Student: What is the target, and where does the binder sit?

Tutor: It is the toxin CcdB from Acetobacteraceae. An 85-residue helical minibinder is modelled against a largely hydrophobic site made of strands, neighbouring loops and a helix near the target's C-terminus.

Student: Here are the starting sequences.

Target: MARLDVYPMPGKRRAGYVVDVQAELLSKLATRMVVPLIPASDAPPPISELNPIIEIQDVPHVFLTQALASIPVSELRKPICSIDTHHDSITRALDVLFVGF

Binder: SSSLEDAALEVIRKVMPNEPNPEKIAKRFLRLFERVKKESPFEGEDSAEMAGQMLAQMLERETGKPPPAEAIEAFIERLREIESS

The two are predicted to dock like this:
Amino acid sequence: MARLDVYPMPGKRRAGYVVDVQAELLSKLATRMVVPLIPASDAPPPISELNPIIEIQDVPHVFLTQALASIPVSELRKPICSIDTHHDSITRALDVLFVGF
Amino acid sequence: SSSLEDAALEVIRKVMPNEPNPEKIAKRFLRLFERVKKESPFEGEDSAEMAGQMLAQMLERETGKPPPAEAIEAFIERLREIESS
């Protein structure tokens, strides 16, 4: 389990994925902080740098930073991939969320 | 709430002792946390852990370095005690 690993959306009947954005400092918590990746066809219109577009298995998804959430570690079983190659755009999105720029 | 804001302010003052307006940062944290909690699509969240992780990430972005883990762990524990009372 590593930061920027992508997991199937927890729960049933939800399209998309979640991305692990946990600070490594707190890796021993019972929960992890995640951001949803929603298929672009199902997502709200992306907001500039807050919502970068990331392709998962050749399908564009919106990184929906404002929907940041915490979920139990037990719901993050097997990552399907890593989006560490998108580190810069994800960092900018989180900067916008937390500090506004 | 004033209890969450006060808990966050205590951590902000420890982590950013030279910050001239720590209350502004605490209020921004509170507004963000309450919005995220209200709009969360997931159930069964641990609100205290979510608040701690969000505060840690905000402080890291404000200062350029991760806050001390023990400060965040104490913040989480304080929130759990508030929620259980």

How should I read the results?

Tutor: The structures and all effects on binding are a prediction model's guesses, presumably sensible, but never measured. Replacements are always in the binder, and each round is compared with the parent sequence, the best design so far.

Student: Round 1 is E39N/M50Y. E39, in helix 2, has no steady contact, while M50, in helix 3, rests on target A69 and S70. What happens?

Tutor: Predicted affinity falls sharply. No reliable pose emerges, so contacts cannot explain the loss, and neither replacement can be singled out.

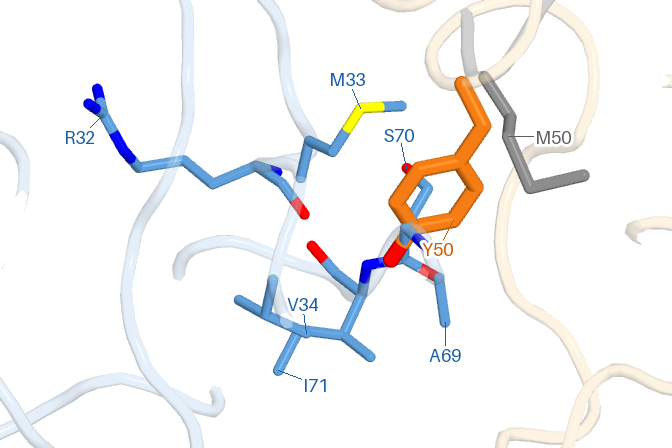
M50Y is laid onto the parent's pose near target M33, A69 and S70, with the old side chain gray, the new one orange and target residues blue. These views use one predicted model apiece and draw its polar contacts as dashes; the discussion ignores those that don't recur across predictions.

Student: Round 2 is M54R/A69F. M54, in helix 3, touches target M33, L68 and F98; binder A69, in helix 4, touches target L25.

Tutor: This is a far poorer predicted binder, with no dependable placement. Burying a charged arginine in a hydrophobic patch could be costly, as could the phenylalanine's bulk.

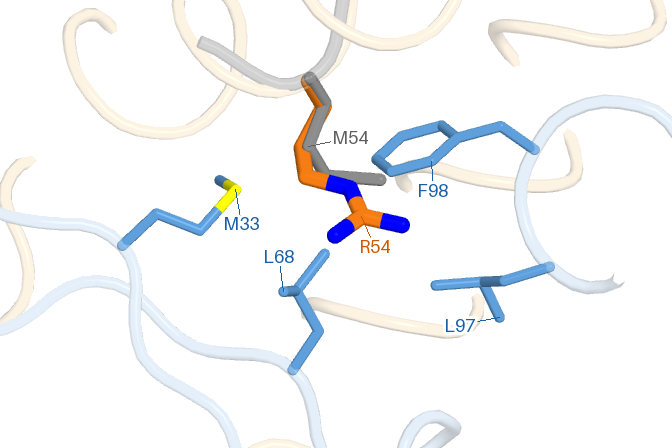
M54R is laid onto the parent's pose among target M33, L68, L97 and F98.

Student: Round 3 is K27R/G44Q/M50Y. K27, in helix 2, has no regular partner, loop residue G44 grazes target P72, and M50 lies against target A69 and S70.

Tutor: Predicted affinity rises, and this becomes the parent sequence. Y50 keeps methionine's contacts, adds target M33 and hydrogen-bonds to the target L68 backbone. Q44 meets target A69 and bonds to the S70 backbone, while R27 stays unengaged. The new hydrogen bonds plausibly help, and tyrosine at 50 is evidently acceptable in this company.

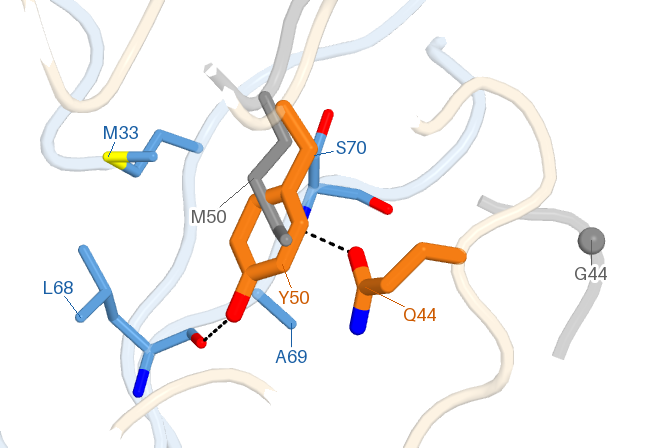
M50Y and G44Q appear with target M33, L68, A69 and S70.

Student: Round 4 is L32F/F42V/E62L. L32, in helix 2, touches target L97 and F98. Loop residue F42 nestles among target M9, P10, V18, A69 and I71, and E62, in helix 3, meets target V99.

Tutor: Predicted affinity drops steeply, and the pose becomes uncertain. Valine may be too small for the ring's pocket, though the other replacements could contribute.

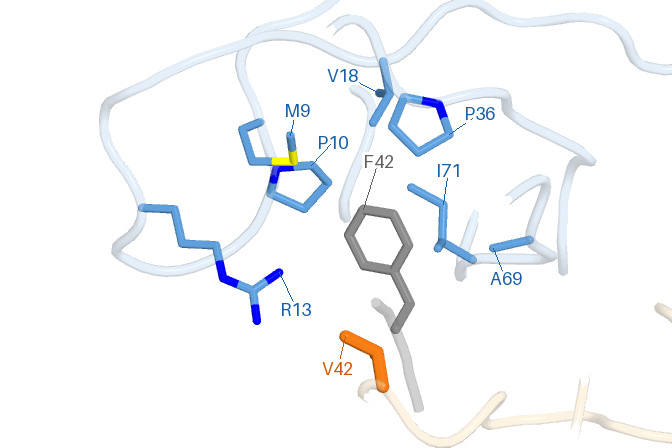
F42V is laid onto the parent's pose among target M9, P10, V18 and I71.

Student: Round 5 is L32V/Y50R/Q53N. L32 touches target L97 and F98, and Y50 covers target M33, A69 and S70. Q53, in helix 3, contacts target Q22, L29 and M33 and hydrogen-bonds to T31 and S70.

Tutor: The result is a much poorer predicted binder. V32 keeps its partners, but R50 only brushes target M33 and S70 and lacks tyrosine's backbone bond. N53 bonds to target Q22 and touches L26 and M33. Losing the aromatic packing is a likely part of the cost.

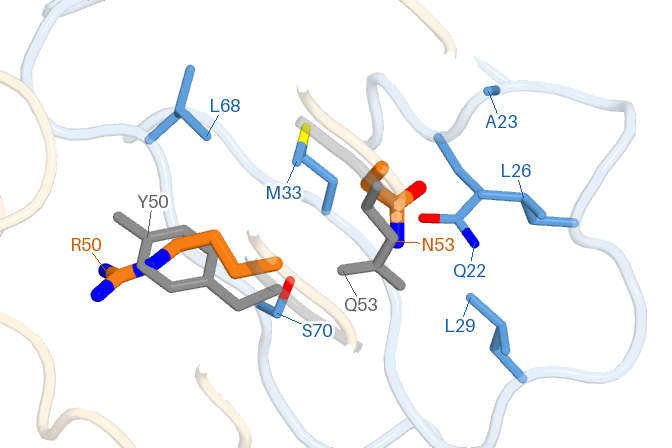
Q53N and Y50R appear with target Q22, L26, M33 and S70.

Student: Round 6 is R35A/E49Y/R61H. R35, in helix 2, skims target L97. In helix 3, E49 hydrogen-bonds to target A30 and T31, while R61 lies on target L94 and F98 and forms a salt bridge with D95.

Tutor: Predicted affinity falls a long way, leaving no trustworthy pose. The replacements may remove polar anchors at both ends of helix 3.

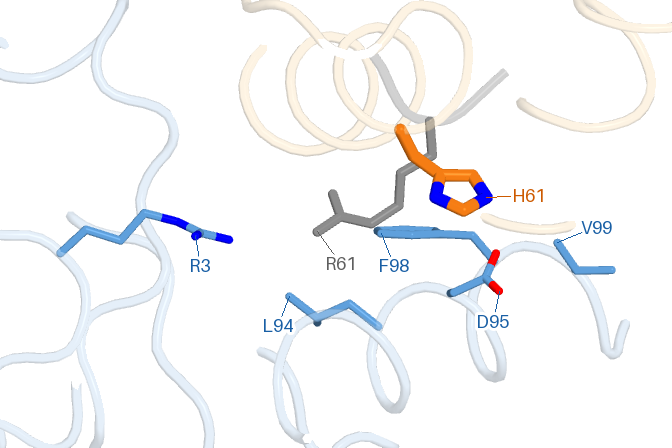
R61H is shown with target L94, D95 and F98.

Student: Round 7 is L32Y/R35V/M54L. L32 sits on target L97 and F98, R35 grazes target L97, and M54 contacts target M33 and F98.

Tutor: It is a far poorer predicted binder. Yet Y32 and L54 keep those partners, and L54 adds target L68. V35 has no steady contact, and binder V36, E39 and P41 lose some packing. Altered shapes may disturb the fit, but the contacts hardly explain so large a loss.

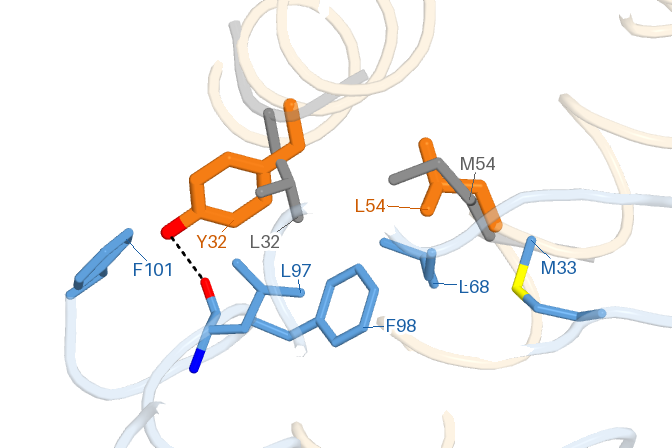
M54L and L32Y appear with target M33, L68, L97 and F98.

Student: Round 8 is E39N/Q57L. E39 now rests on target Q66 and A67. Q57, in helix 3, bonds to the target V21 backbone and touches F98.

Tutor: This is a better predicted binder, and both replacements enter the parent sequence. L57 fits against target V21, M33, L68 and F98, surroundings that probably suit leucine better than an amide. N39 bonds to the target Q66 backbone, and binder E60 gains a salt bridge with target R3. Both replacements from round 1 are now present, which shows how much context matters.

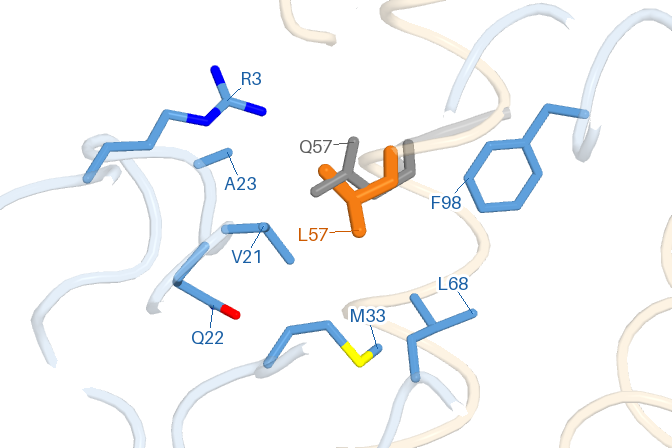
Q57L is shown among target V21, M33, L68 and F98.

Student: Round 9 is V36Y/P41Y/E49L. V36, in helix 2, touches target L68, loop residue P41 touches target P36, and E49 bonds to target A30 and T31.

Tutor: Predicted affinity is about level, so the parent sequence stays. Y36 reaches target Q66 and L97, and Y41 reaches target I38, L64 and A67. L49 keeps contact with target L29 but loses glutamate's hydrogen bonds, perhaps cancelling the added packing.

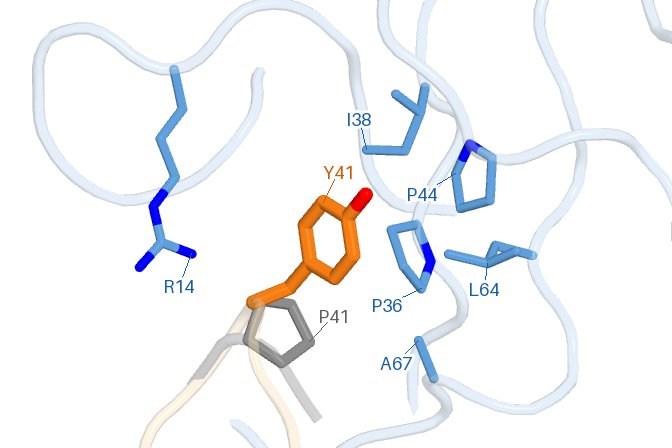
P41Y is shown with target P36, I38, L64 and A67.

Student: Round 10 is P41L/Y50F/Q53L. P41 touches target P36, Y50 bonds to the target L68 backbone, and Q53 bonds to target Q22, T31, S70 and the M33 backbone.

Tutor: There is little change in predicted affinity, and nothing is kept. L41 adds target I38, F50 packs like tyrosine without its hydrogen bond, and L53 lies against target Q22, L26, L29, R32 and M33. Hydrophobic gains may balance polar losses.

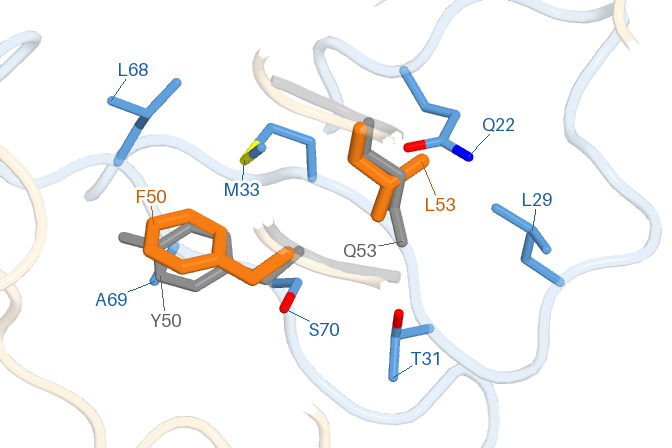
Q53L and Y50F appear with target Q22, L29, M33 and L68.

Student: Round 11 is R28K/P41I/Q44N. R28, in helix 2, bonds to the target F98 backbone, P41 touches target P36, and Q44 bonds to the target S70 backbone.

Tutor: Predicted affinity holds roughly steady, and the parent sequence stands. K28 preserves the bond and I41 adds target M9, while N44 loses contact, presumably because it is shorter.

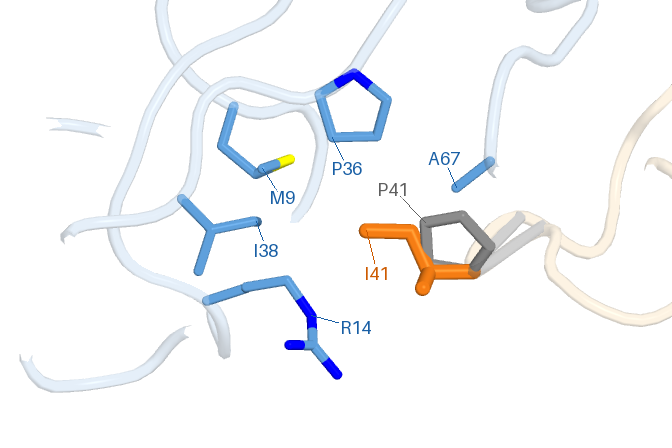
P41I is shown with target M9, R14 and P36.

Student: Round 12 is E49P/Q53R. E49 bonds to target A30 and T31, and Q53 to target Q22, T31, M33 and S70.

Tutor: Predicted affinity falls heavily. R53 finds hydrogen bonds to target Q22, L26 and T31, but P49 disengages, and binder E60 loses its salt bridge. Proline cannot reproduce glutamate's bonds and may distort helix 3, although arginine could share the blame.

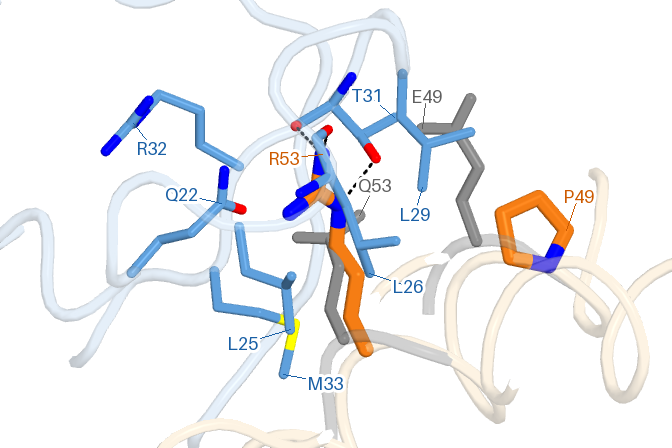
Q53R and E49P appear with target Q22, L26, L29 and T31.

Student: Round 13 is S40V/P41Y/Q53F. Loop residue S40 lightly brushes target A67, L68 and A69, P41 touches target P36, and Q53 has that same polar network.

Tutor: This makes a poorer predicted binder. V40 grazes target R14, Y41 spreads over target R14, I38, L64 and A67, and F53 trades hydrogen bonds for broad packing. Binder L57 loses target M33 and binder I76 loses target L29, so the phenylalanine may crowd its neighbours.

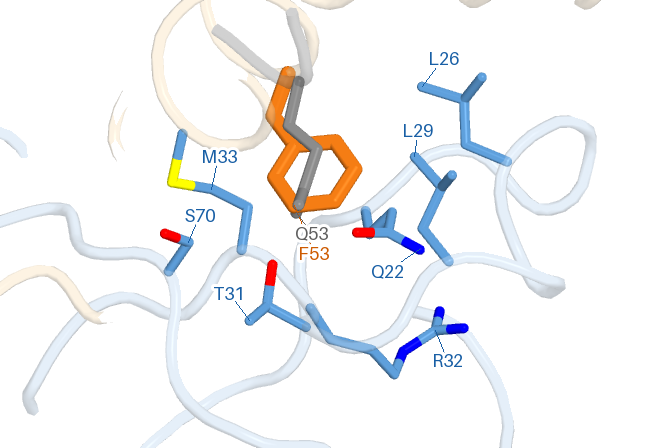
Q53F is shown among target Q22, L26, L29 and M33.

Student: Round 14 is K14A/L32V/P41I. K14, in helix 1, has no lasting contact, L32 touches target L97 and F98, and P41 touches target P36.

Tutor: Predicted affinity scarcely moves, and none is carried forward. A14 stays unengaged, V32 keeps its partners, and I41 adds target M9 and R14, while binder N39 loses its contacts. Valine seems tolerable at 32, which points to the other replacements in round 5.

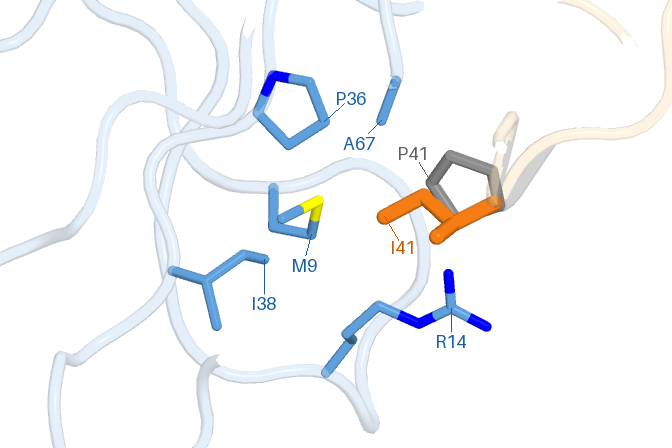
P41I appears with target M9, R14, P36 and I38.

Student: Round 15 is Q44R/M54Y/R61A. Q44 bonds to the target S70 backbone, M54 touches target F98, and R61 pairs with target D95 while lying on L94 and F98.

Tutor: The variant is a much poorer predicted binder and cannot be placed reliably. Alanine cannot make the salt bridge, and tyrosine may be too large at 54, but the effects are not separated.

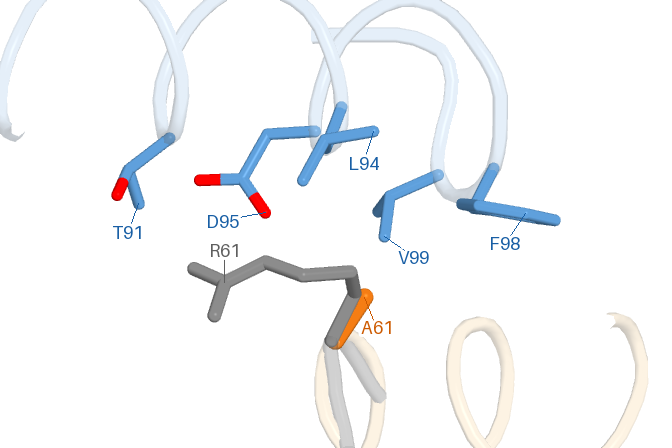
R61A is laid onto the parent's pose beside target L94, D95 and F98.

Student: Round 16 is F42Y/Q53D. F42 sits among target M9, P10, V18, A69 and I71, and Q53 bonds to target Q22, T31, M33 and S70.

Tutor: Predicted affinity falls. Y42 retains only target A69, suggesting that a hydroxyl fits the nonpolar pocket badly. D53 still bonds to target T31 and S70, but loses Q22 and L29 there and may pay for burying a charge.

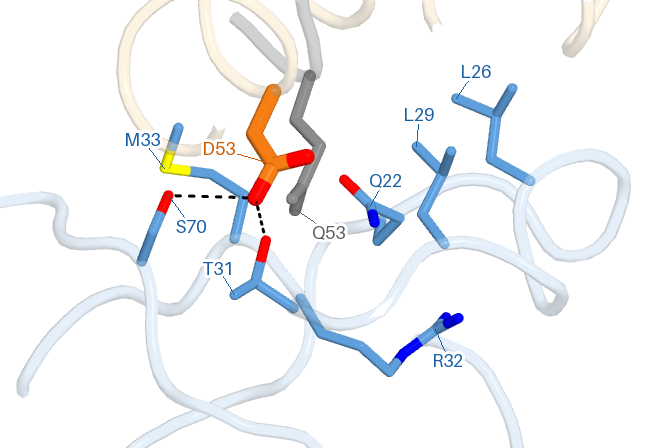
Q53D is shown with target Q22, T31, M33 and S70.

Student: Round 17 is P41L/Q53L/F75L. P41 touches target P36, Q53 makes those same hydrogen bonds, and F75, in helix 4, has no steady target partner.

Tutor: Predicted affinity rises, giving a new parent sequence. L41 stays on target P36, L53 contacts target Q22, L26, L29 and R32, and L75 remains off the interface. Binder Q44 gains a further bond to target S70. Round 10 shares P41L/Q53L, so the difference presumably lies in keeping the Y50 hydroxyl, in F75L adjusting the binder's own packing, or both.

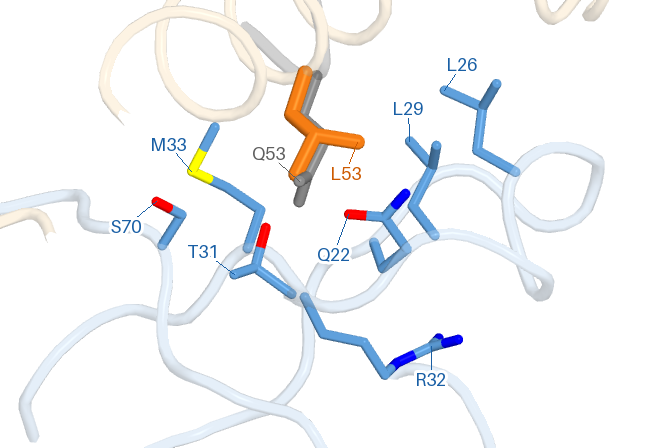
Q53L is shown among target Q22, L26, L29 and R32.

Student: Round 18 is E45K/E62M/A71I. Loop residue E45 skims target P72, E62 just reaches target F98 and V99, and A71, in helix 4, has no stable contact.

Tutor: Predicted affinity is essentially unchanged, so the parent sequence remains. None of the new side chains engages the target steadily, which probably explains the tolerance.

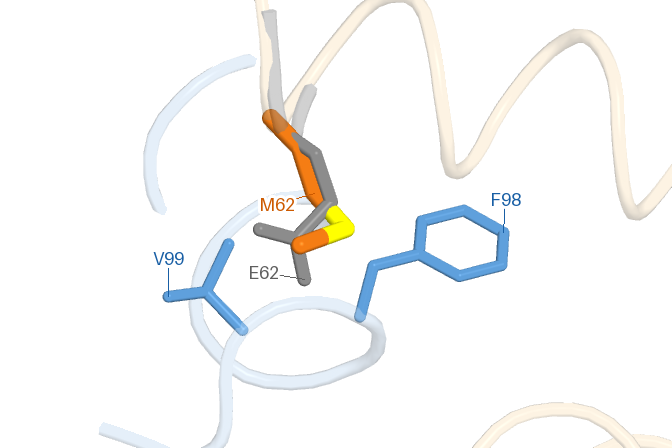
E62M is shown with target F98 and V99.

Student: Round 19 is S40M/L41V/Y50M. S40 grazes target A67 and A69, L41 touches target P36, and Y50 covers target M33, A69 and S70 while bonding to the L68 backbone.

Tutor: Predicted affinity falls sharply. M40 and V41 make no steady contact, M50 keeps only target S70, and binder N39 loses its hold. Removing the ring while altering the loop probably loosens this whole region.

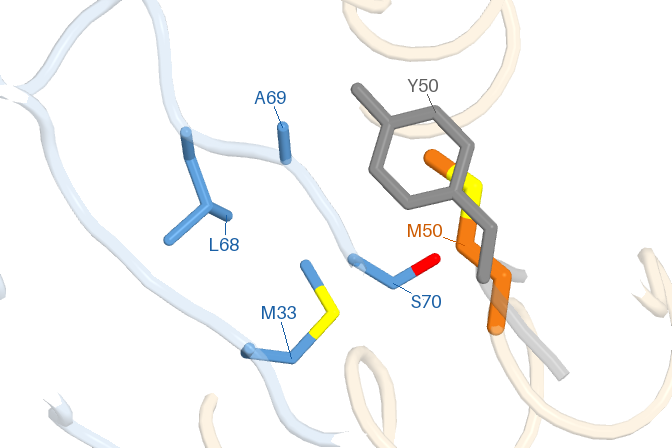
Y50M appears with target M33, L68, A69 and S70.

Student: Which design is best overall?

Tutor: The one from round 17, a far better predicted binder than the start. It carries K27R/E39N/P41L/G44Q/M50Y/Q53L/Q57L/F75L, and its interface is modelled with confidence.

Final binder: SSSLEDAALEVIRKVMPNEPNPEKIARRFLRLFERVKKNSLFEQEDSAEYAGLMLALMLERETGKPPPAEAIEALIERLREIESS

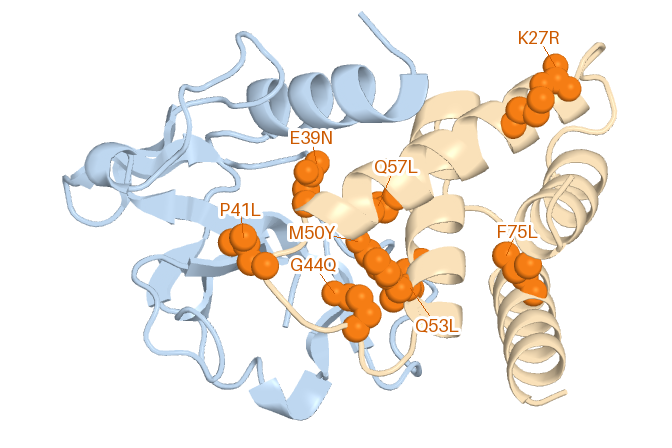
The final complex shows the target in pale blue and the binder in pale orange, with side chains that differ from the start as orange spheres.

Student: So what does this target want from a binder?

Tutor: The predictions favor a hydrophobic centre, with binder L32, V36, M54, L57 and M58 covering the patch around target L68, L97 and F98. They favor phenylalanine at 42 for the pocket lined by target M9, P10, V18 and I71, and tyrosine at 50 to combine packing with a bond to the target L68 backbone. Position 53 accepts leucine against target L26 and L29, or a hydrogen-bonding glutamine.

Around that centre they favor polar anchors: N39 to the target Q66 backbone, Q44 to target S70, E49 to target A30 and T31, and salt bridges from E60 to target R3 and from R61 to target D95. Binder position 41 takes several hydrophobic side chains, and 14, 45, 62 and 71 appear tolerant.

Because replacements come in groups, the warnings are inferences. The predictions disfavor designs that put valine or tyrosine at binder position 42, remove the ring at 50, replace M54 or R61, place proline or tyrosine at 49, or give 53 a charge, an aromatic ring or a shorter amide.